User: The target is a restriction endonuclease from an Acholeplasmataceae bacterium: MMDIIKKDKNLPLKLIKDLPVLPRPYARDIYLFSTHVAGTSHAEGIDGIVRGLKEGDELRFLREPENMHDELAIAVITKKDEKIGYVPRFDNPVFARLLDAGKLLFGKIKAMSKIGNWHKIEIDIYLRD
The starting minibinder is: NNRWVKRSLALFKALAFDKLKVRLGARSADLISMDSKQDGDKLTITAIFEYIDKDGKRWRVTMTANAVRDPEDPNYPPKGPLKLKYKPELLN

Backbone model:
Amino acid sequence: MMDIIKKDKNLPLKLIKDLPVLPRPYARDIYLFSTHVAGTSHAEGIDGIVRGLKEGDELRFLREPENMHDELAIAVITKKDEKIGYVPRFDNPVFARLLDAGKLLFGKIKAMSKIGNWHKIEIDIYLRD
Amino acid sequence: NNRWVKRSLALFKALAFDKLKVRLGARSADLISMDSKQDGDKLTITAIFEYIDKDGKRWRVTMTANAVRDPEDPNYPPKGPLKLKYKPELLN
């Protein structure tokens, strides 16, 4: 970013136009992992929430380090700030580590199905680099 | 094929793209290939990236890492930090 070209306040206009267009720090969505949302059966109002969700919807991840049952817990939150469950406990050690290191992770709904009364919500986890 | 391997690959990929951006100055990068070989509790991960730096130069880099499964919790990610080894090569 700051080292592409040091600006001289007298840099000629012709030189500026002849410089290659230097990229900004890139931002892209990098697929990391496929999993599901754990604990959807315990989410308040889950039936109504799921009716408003579709494949491709973006989901946020929020760390819950104060969670008394799992200090690595990661809540899965919709765009409407509705908690629908958690990243599965077995996956937390990797993804909590990445979140705590300041990485921008998000989810996308890959598939949704209902098995009995259970809402199975499959997600892909992405890194926004 | 087991979940700790998949988690290790996810961690490796996240760390590799971070190294490309932060240490190698990549303005864009492509994952060309990624392979792993498991031997008991050990996993060797190898990936090839091609990237373009801030000056527009094209590079190829092979990144490797070794991961070791925690024997007391085989479902957990690799024990300790995942150390990446790499040496970029300028392409013409």
């Amino acid at each position: 970013m700051m080292d592409i070209i040091k600006k001289d306040k007298n840099l000629p206009l012709k030189l500026i136009k002849d410089l290659p267009v230097l990229p900004r720090p890139y931002a892209r969505d990098i697929y990391l992992f496929s999993t599901h949302v754990a604990g959807t059966s315990h989410a308040e109002g889950i039936d109504g929430i799921v009716r408003g969700l579709k494949e491709g919807d973006e989901l946020r991840f929020l760390r819950e380090p104060e969670n008394m049952h799992d200090e690595l817990a990661i809540a899965v939150i919709t765009k409407k700030d509705e908690k629908i469950g958690y990243v599965p406990r077995f996956d937390n050690p990797v993804f909590a580590r990445l979140l705590d290191a300041g990485k921008l992770l998000f989810g996308k709904i890959k598939a949704m199905s209902k098995i009995g009364n259970w809402h199975k919500i499959e997600i892909d986890i992405y890194l926004r680099d | 094929n087991n979940r700790w391997v998949k988690r290790s690959l996810a961690l490796f990929k996240a760390l590799a793209f971070d190294k490309l951006k932060v240490r190698l100055g990549a303005r864009s990068a492509d994952l060309i290939s990624m392979d792993s070989k498991q031997d008991g509790d050990k996993l060797t991960i190898t990936a090839i990236f091609e990237y373009i730096d801030k000056d527009g130069k094209r590079w190829r880099v092979t990144m490797t890492a070794n991961a070791v499964r925690d024997p007391e919790d085989p479902n957990y990610p690799p024990k300790g930090p995942l150390k990446l080894k790499y040496k970029p090569e300028l392409l013409n």
Where do they meet?

Model: The binder's first helix lies across target strand residues Ile30 to Phe33 and helical residues including Phe90, Asp91, Val94 and Arg97. The structures and the effects of changes are all computed, not measured.

User: What happens with binder Arg3 to Gln and Phe17 to Tyr?

Model: Arg3 contacts target Phe33, Thr35 and Asp91; Phe17 rests on target Ile30. Predicted binding is essentially unchanged. Gln3 only grazes Phe33, while Tyr17 still covers Ile30, suggesting that Arg3's salt bridge is dispensable.

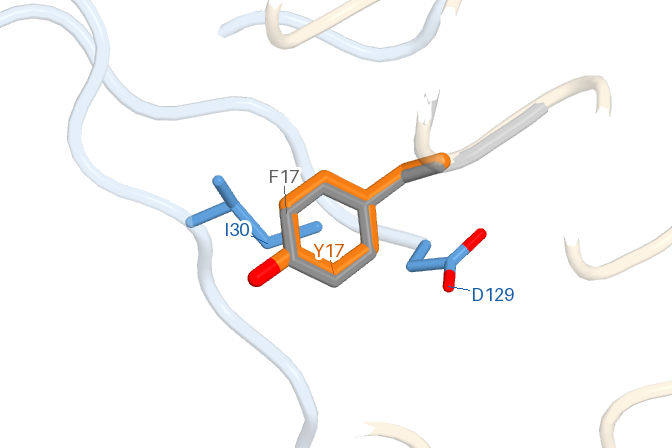
Phe17 to Tyr near target Ile30 and Asp129, with old side chains gray, new ones orange and target residues blue. Here and below, any dashes link polar atoms that lie close in one sampled model; the text counts only contacts that most of the models share.

User: Binder Arg27 and Ser28 brush target Tyr26. What about Arg27 to Ser with Ser28 to Ala?

Model: These are predicted to be harmless, and the parent sequence stays. The replacements merely skim target Pro25 and Pro23, so both positions seem peripheral.

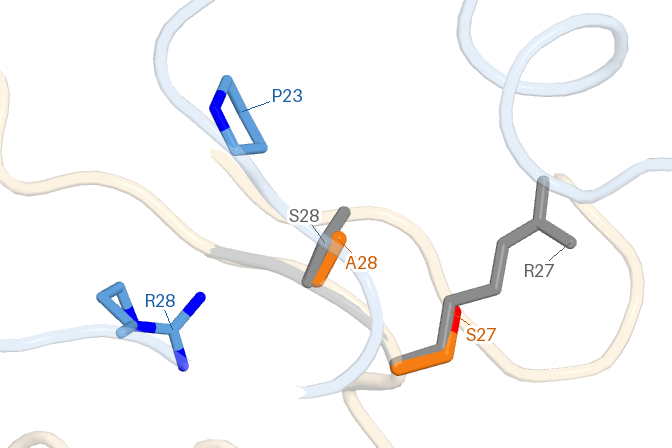
Arg27 to Ser and Ser28 to Ala, with target Pro23 and Arg28.

User: And Lys13 to Val with Lys54 to His?

Model: Lys13 lies against target Ile30 and Leu32 and hydrogen-bonds to Tyr31's backbone; Lys54 has no consistent contact. The variant ranks far worse, with no reliable placement. Valine's side chain cannot make that bond, a plausible cause.

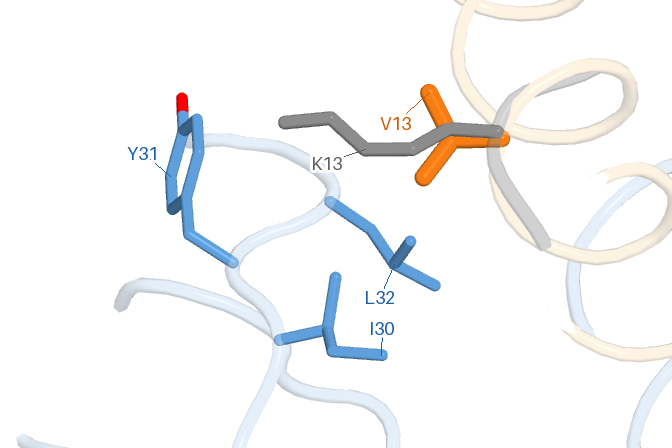
Lys13 to Val beside target Ile30, Tyr31 and Leu32.

User: Ala10 to Val with Leu11 to Lys?

Model: Ala10 nestles against target Leu32, Phe33 and Phe95, and Leu11 against Val94, Arg97 and Leu98. The calculation strongly disfavors the pair, leaving the binding mode uncertain. Valine may crowd a tight spot, or lysine may repel Arg97.

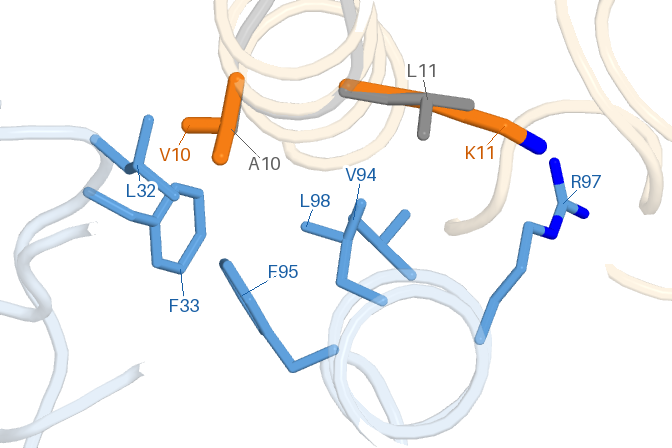
Ala10 to Val and Leu11 to Lys, near target Phe33 and Arg97.

User: Arg3 to Gln again, with Arg7 to Leu?

Model: Both arginines form salt bridges with target Asp91; Arg7 also contacts Phe33, Phe90 and Val94. This variant is predicted to bind better and becomes the parent sequence. Gln3 hydrogen-bonds to Asp91, and Leu7 settles against Phe33, Asp91, Val94 and Phe95. Since Gln3 appeared in a neutral variant, leucine's fit to this largely hydrophobic patch probably explains the gain.

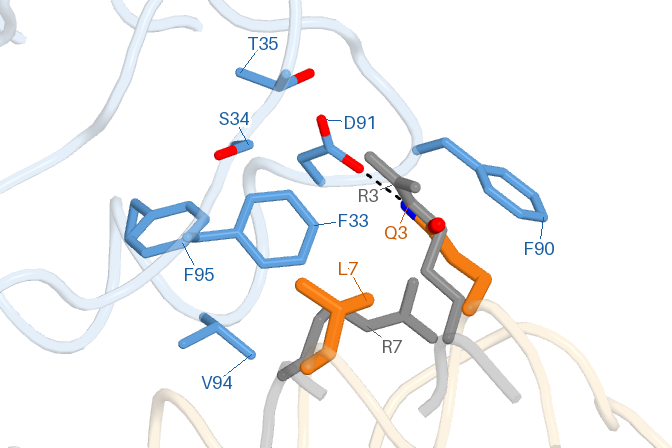
Arg7 to Leu and Arg3 to Gln, around target Phe33, Asp91 and Val94.

User: From there, Gln3 to Val and Phe17 to Leu?

Model: Gln3 bonds to target Asp91, and Phe17 covers Ile30. Predicted binding is greatly reduced. Val3 hardly reaches Asp91; Leu17 retains Ile30, but the binder shifts, loosening contacts at its Ala10 and Lys13. Losing either the hydrogen bond or the ring could be responsible.

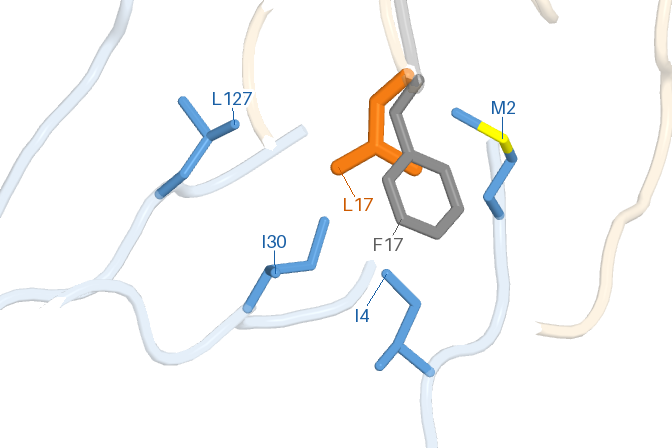
Phe17 to Leu near target Ile30 and Leu127.

User: What of Asp18 to Ser with Arg27 to Glu?

Model: Asp18 pairs with target Lys103, while Arg27 grazes Tyr26. The variant ranks worse. Ser18 hydrogen-bonds to Lys103 and Glu27 brushes target Arg24. The lost charge pair is the likelier cause.

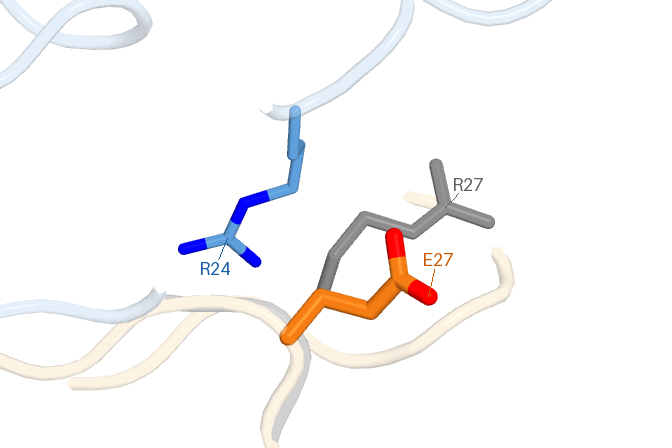
Arg27 to Glu beside target Arg24.

User: Leu11 to Ile and Tyr76 to Lys?

Model: Here Leu11 leans on target Arg97, and Tyr76 on Phe90 and Pro93. The changes are predicted to be harmful. Ile11 meets Val94 instead, Lys76 finds no lasting partner, and binder Leu7, Ala10 and Lys13 lose contacts. Isoleucine's branching or the missing ring may unsettle the fit.

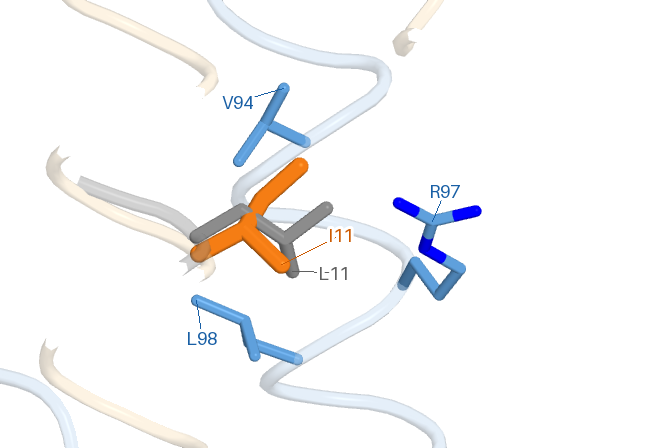
Leu11 to Ile beside target Val94, Arg97 and Leu98.

User: Leu7 to Val with Lys21 to Asn?

Model: Leu7 occupies the patch around target Phe33 and Val94; Lys21 scarcely meets target Asp129. The pair is strongly disfavored and yields no dependable pose. Valine may be too short for the patch, though Asn21 could contribute.

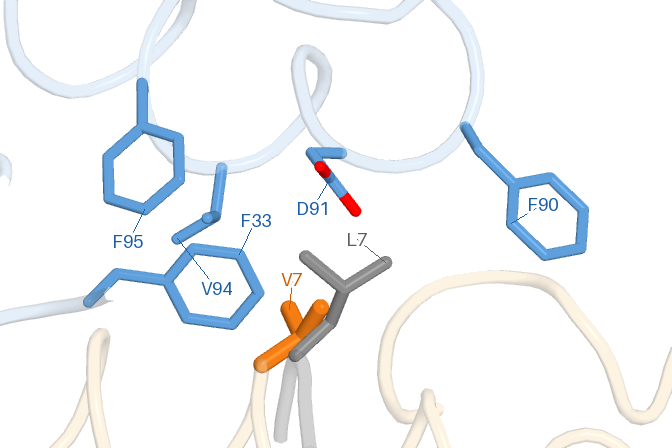
Leu7 to Val among target Phe33, Val94 and Phe95.

User: Lys6 to Ile with Tyr76 to Trp?

Model: Lys6 rests on target Phe33, and Tyr76 on Phe90 and Pro93. This is predicted to bind much worse. Ile6 keeps Phe33 and Trp76 keeps only Pro93, small differences that don't explain the drop.

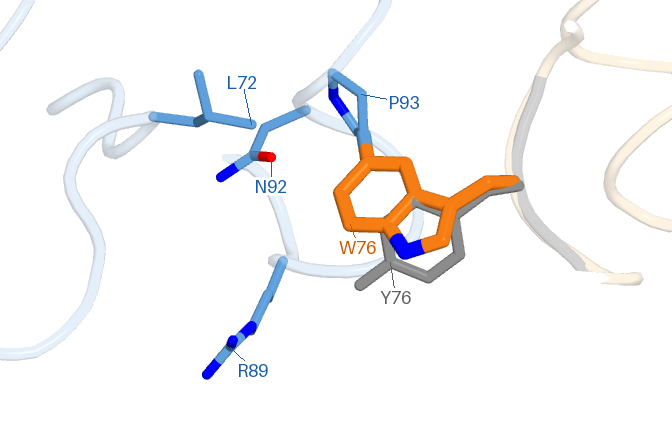
Tyr76 to Trp near target Arg89 and Pro93.

User: Phe17 to Thr and Pro77 to Leu?

Model: They touch target Ile30 and Val94, respectively. The variant ranks far worse and cannot be placed confidently. Threonine may cover too little of Ile30, or the binder's loop may need proline's rigidity.

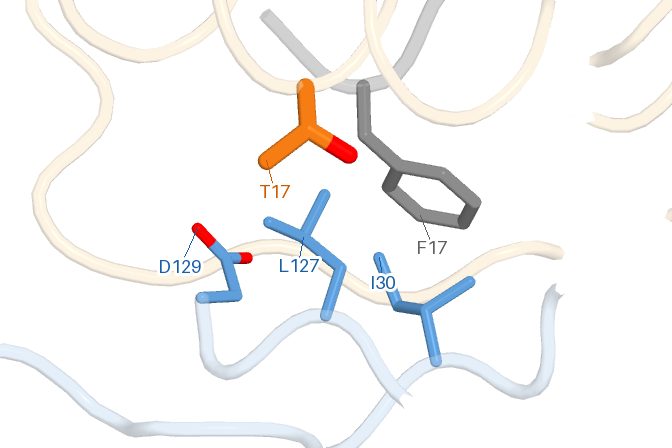
Phe17 to Thr near target Ile30, Leu127 and Asp129.

User: How about Lys13 to Asn with Ala14 to Val?

Model: Lys13 holds target Ile30, Tyr31 and Leu32; Ala14 tucks against Leu32 and Leu98. Predicted binding is sharply reduced, with no trustworthy pose. Asparagine may fall short of Tyr31's backbone, and valine may be too bulky.

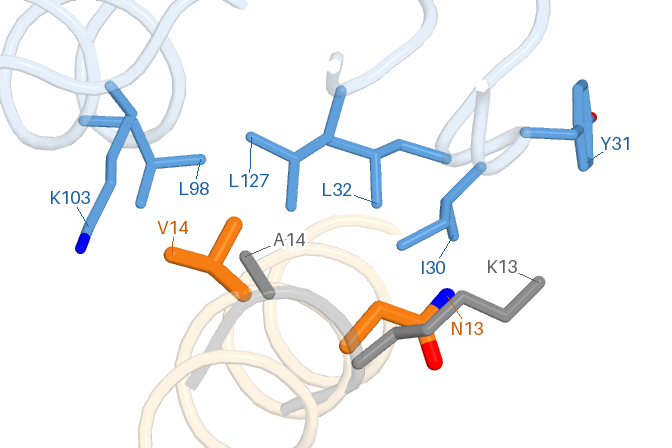
Ala14 to Val and Lys13 to Asn, by target Tyr31, Leu32 and Leu98.

User: Lys6 to Arg with Ala29 to Asp?

Model: Lys6 contacts target Phe33, and Ala29's backbone hydrogen-bonds to target Arg28. The calculation favors this variant, making it the parent sequence. Arg6 keeps Phe33 and adds a hydrogen bond to target Ser34's backbone, while Asp29 forms a salt bridge with Arg28. Either new polar link could account for the gain.

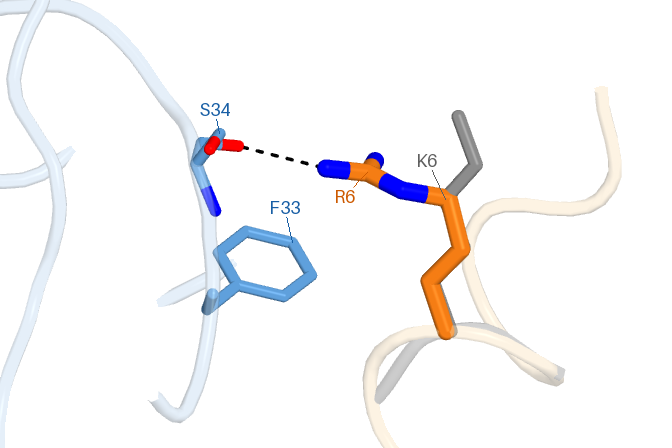
Lys6 to Arg beside target Phe33 and Ser34.

User: Gln3 to Val, this time with Phe17 to Met?

Model: Gln3 bonds to target Asp91; Phe17 now spans Arg28 and Ile30. The variant ranks far worse. Val3 meets target Phe90, and Met17 meets Tyr26 and Ile30. Binder Lys21 gains contacts, but Ala10 and Asp18 lose some. Again, the missing hydrogen bond or ring may be the cause.

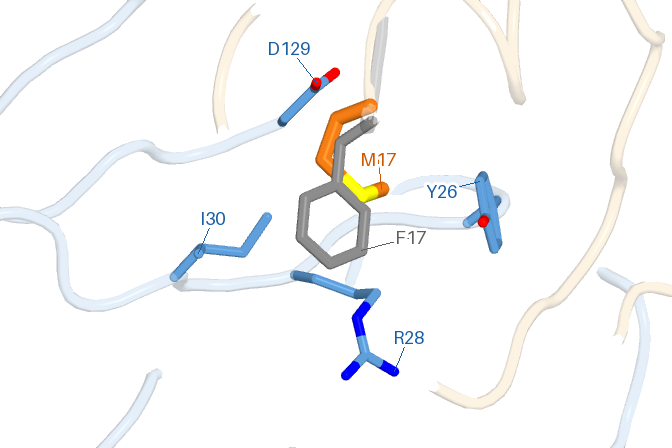
Phe17 to Met among target Tyr26, Arg28 and Ile30.

User: Leu11 to Asp with Tyr76 to Trp?

Model: Leu11 contacts target Val94, Arg97 and Leu98, while Tyr76 just brushes Phe90. The pair is predicted to be very harmful, and no convincing pose emerges. Aspartate is short and suits helices poorly, but Trp76, shared with another disfavored variant, is also suspect.

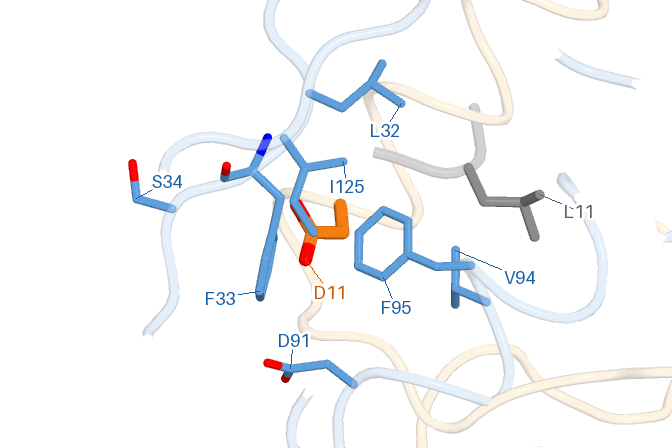
Leu11 to Asp near target Val94 and Phe95.

User: Leu11 to Glu with Phe17 to Tyr?

Model: Leu11 has those same neighbors, and Phe17 spans target Arg28 and Ile30. Predicted binding is improved, and both changes are kept. Glu11 forms a salt bridge with target Arg97, while Tyr17 preserves the ring's contacts. Tyr17 appeared in a neutral variant, so Glu11 probably helps, perhaps reaching Arg97 more easily than aspartate.

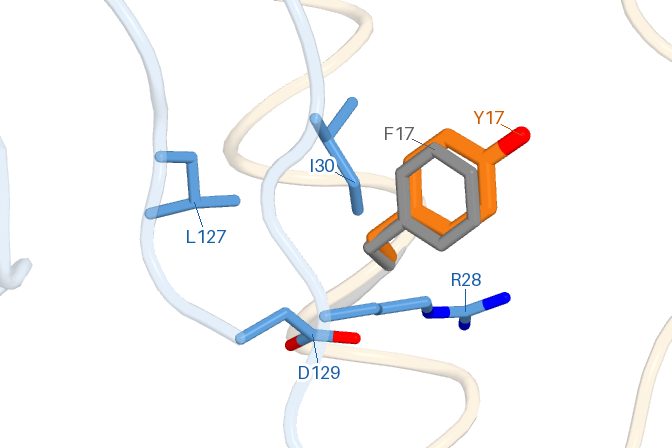
Phe17 to Tyr beside target Arg28 and Ile30.

User: Which design is best overall, and what does this target want?

Model: That last variant, carrying Gln3, Arg6, Leu7, Glu11, Tyr17 and Asp29, ranks far better than the start and has a confidently predicted interface: NNQWVRLSLAEFKALAYDKLKVRLGARSDDLISMDSKQDGDKLTITAIFEYIDKDGKRWRVTMTANAVRDPEDPNYPPKGPLKLKYKPELLN

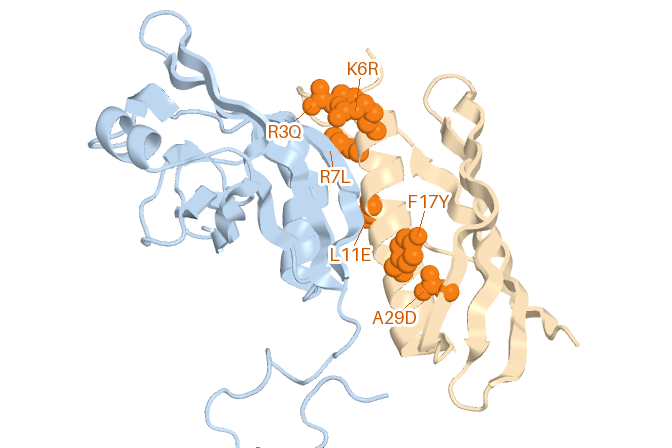
The final complex, target pale blue and binder pale orange, with changed side chains as orange spheres.

The predictions favor a binder helix with a snug hydrophobic center: Leu7 against target Phe33, Val94 and Phe95, small alanines at 10 and 14 against target Leu32, and an aromatic ring at 17 over target Ile30.

Around it, they favor complementary polar groups. Binder Gln3 bonds to target Asp91, and long, basic Arg6 and Lys13 reach the target's backbone. Acidic binder residues at 11, 18 and 29 pair with target Arg97, Lys103 and Arg28.

They argue against valine, isoleucine or threonine at the helix positions tested, shortening Lys13, and replacing binder Tyr76 or Pro77. Because changes came in pairs, each individual preference remains an inference.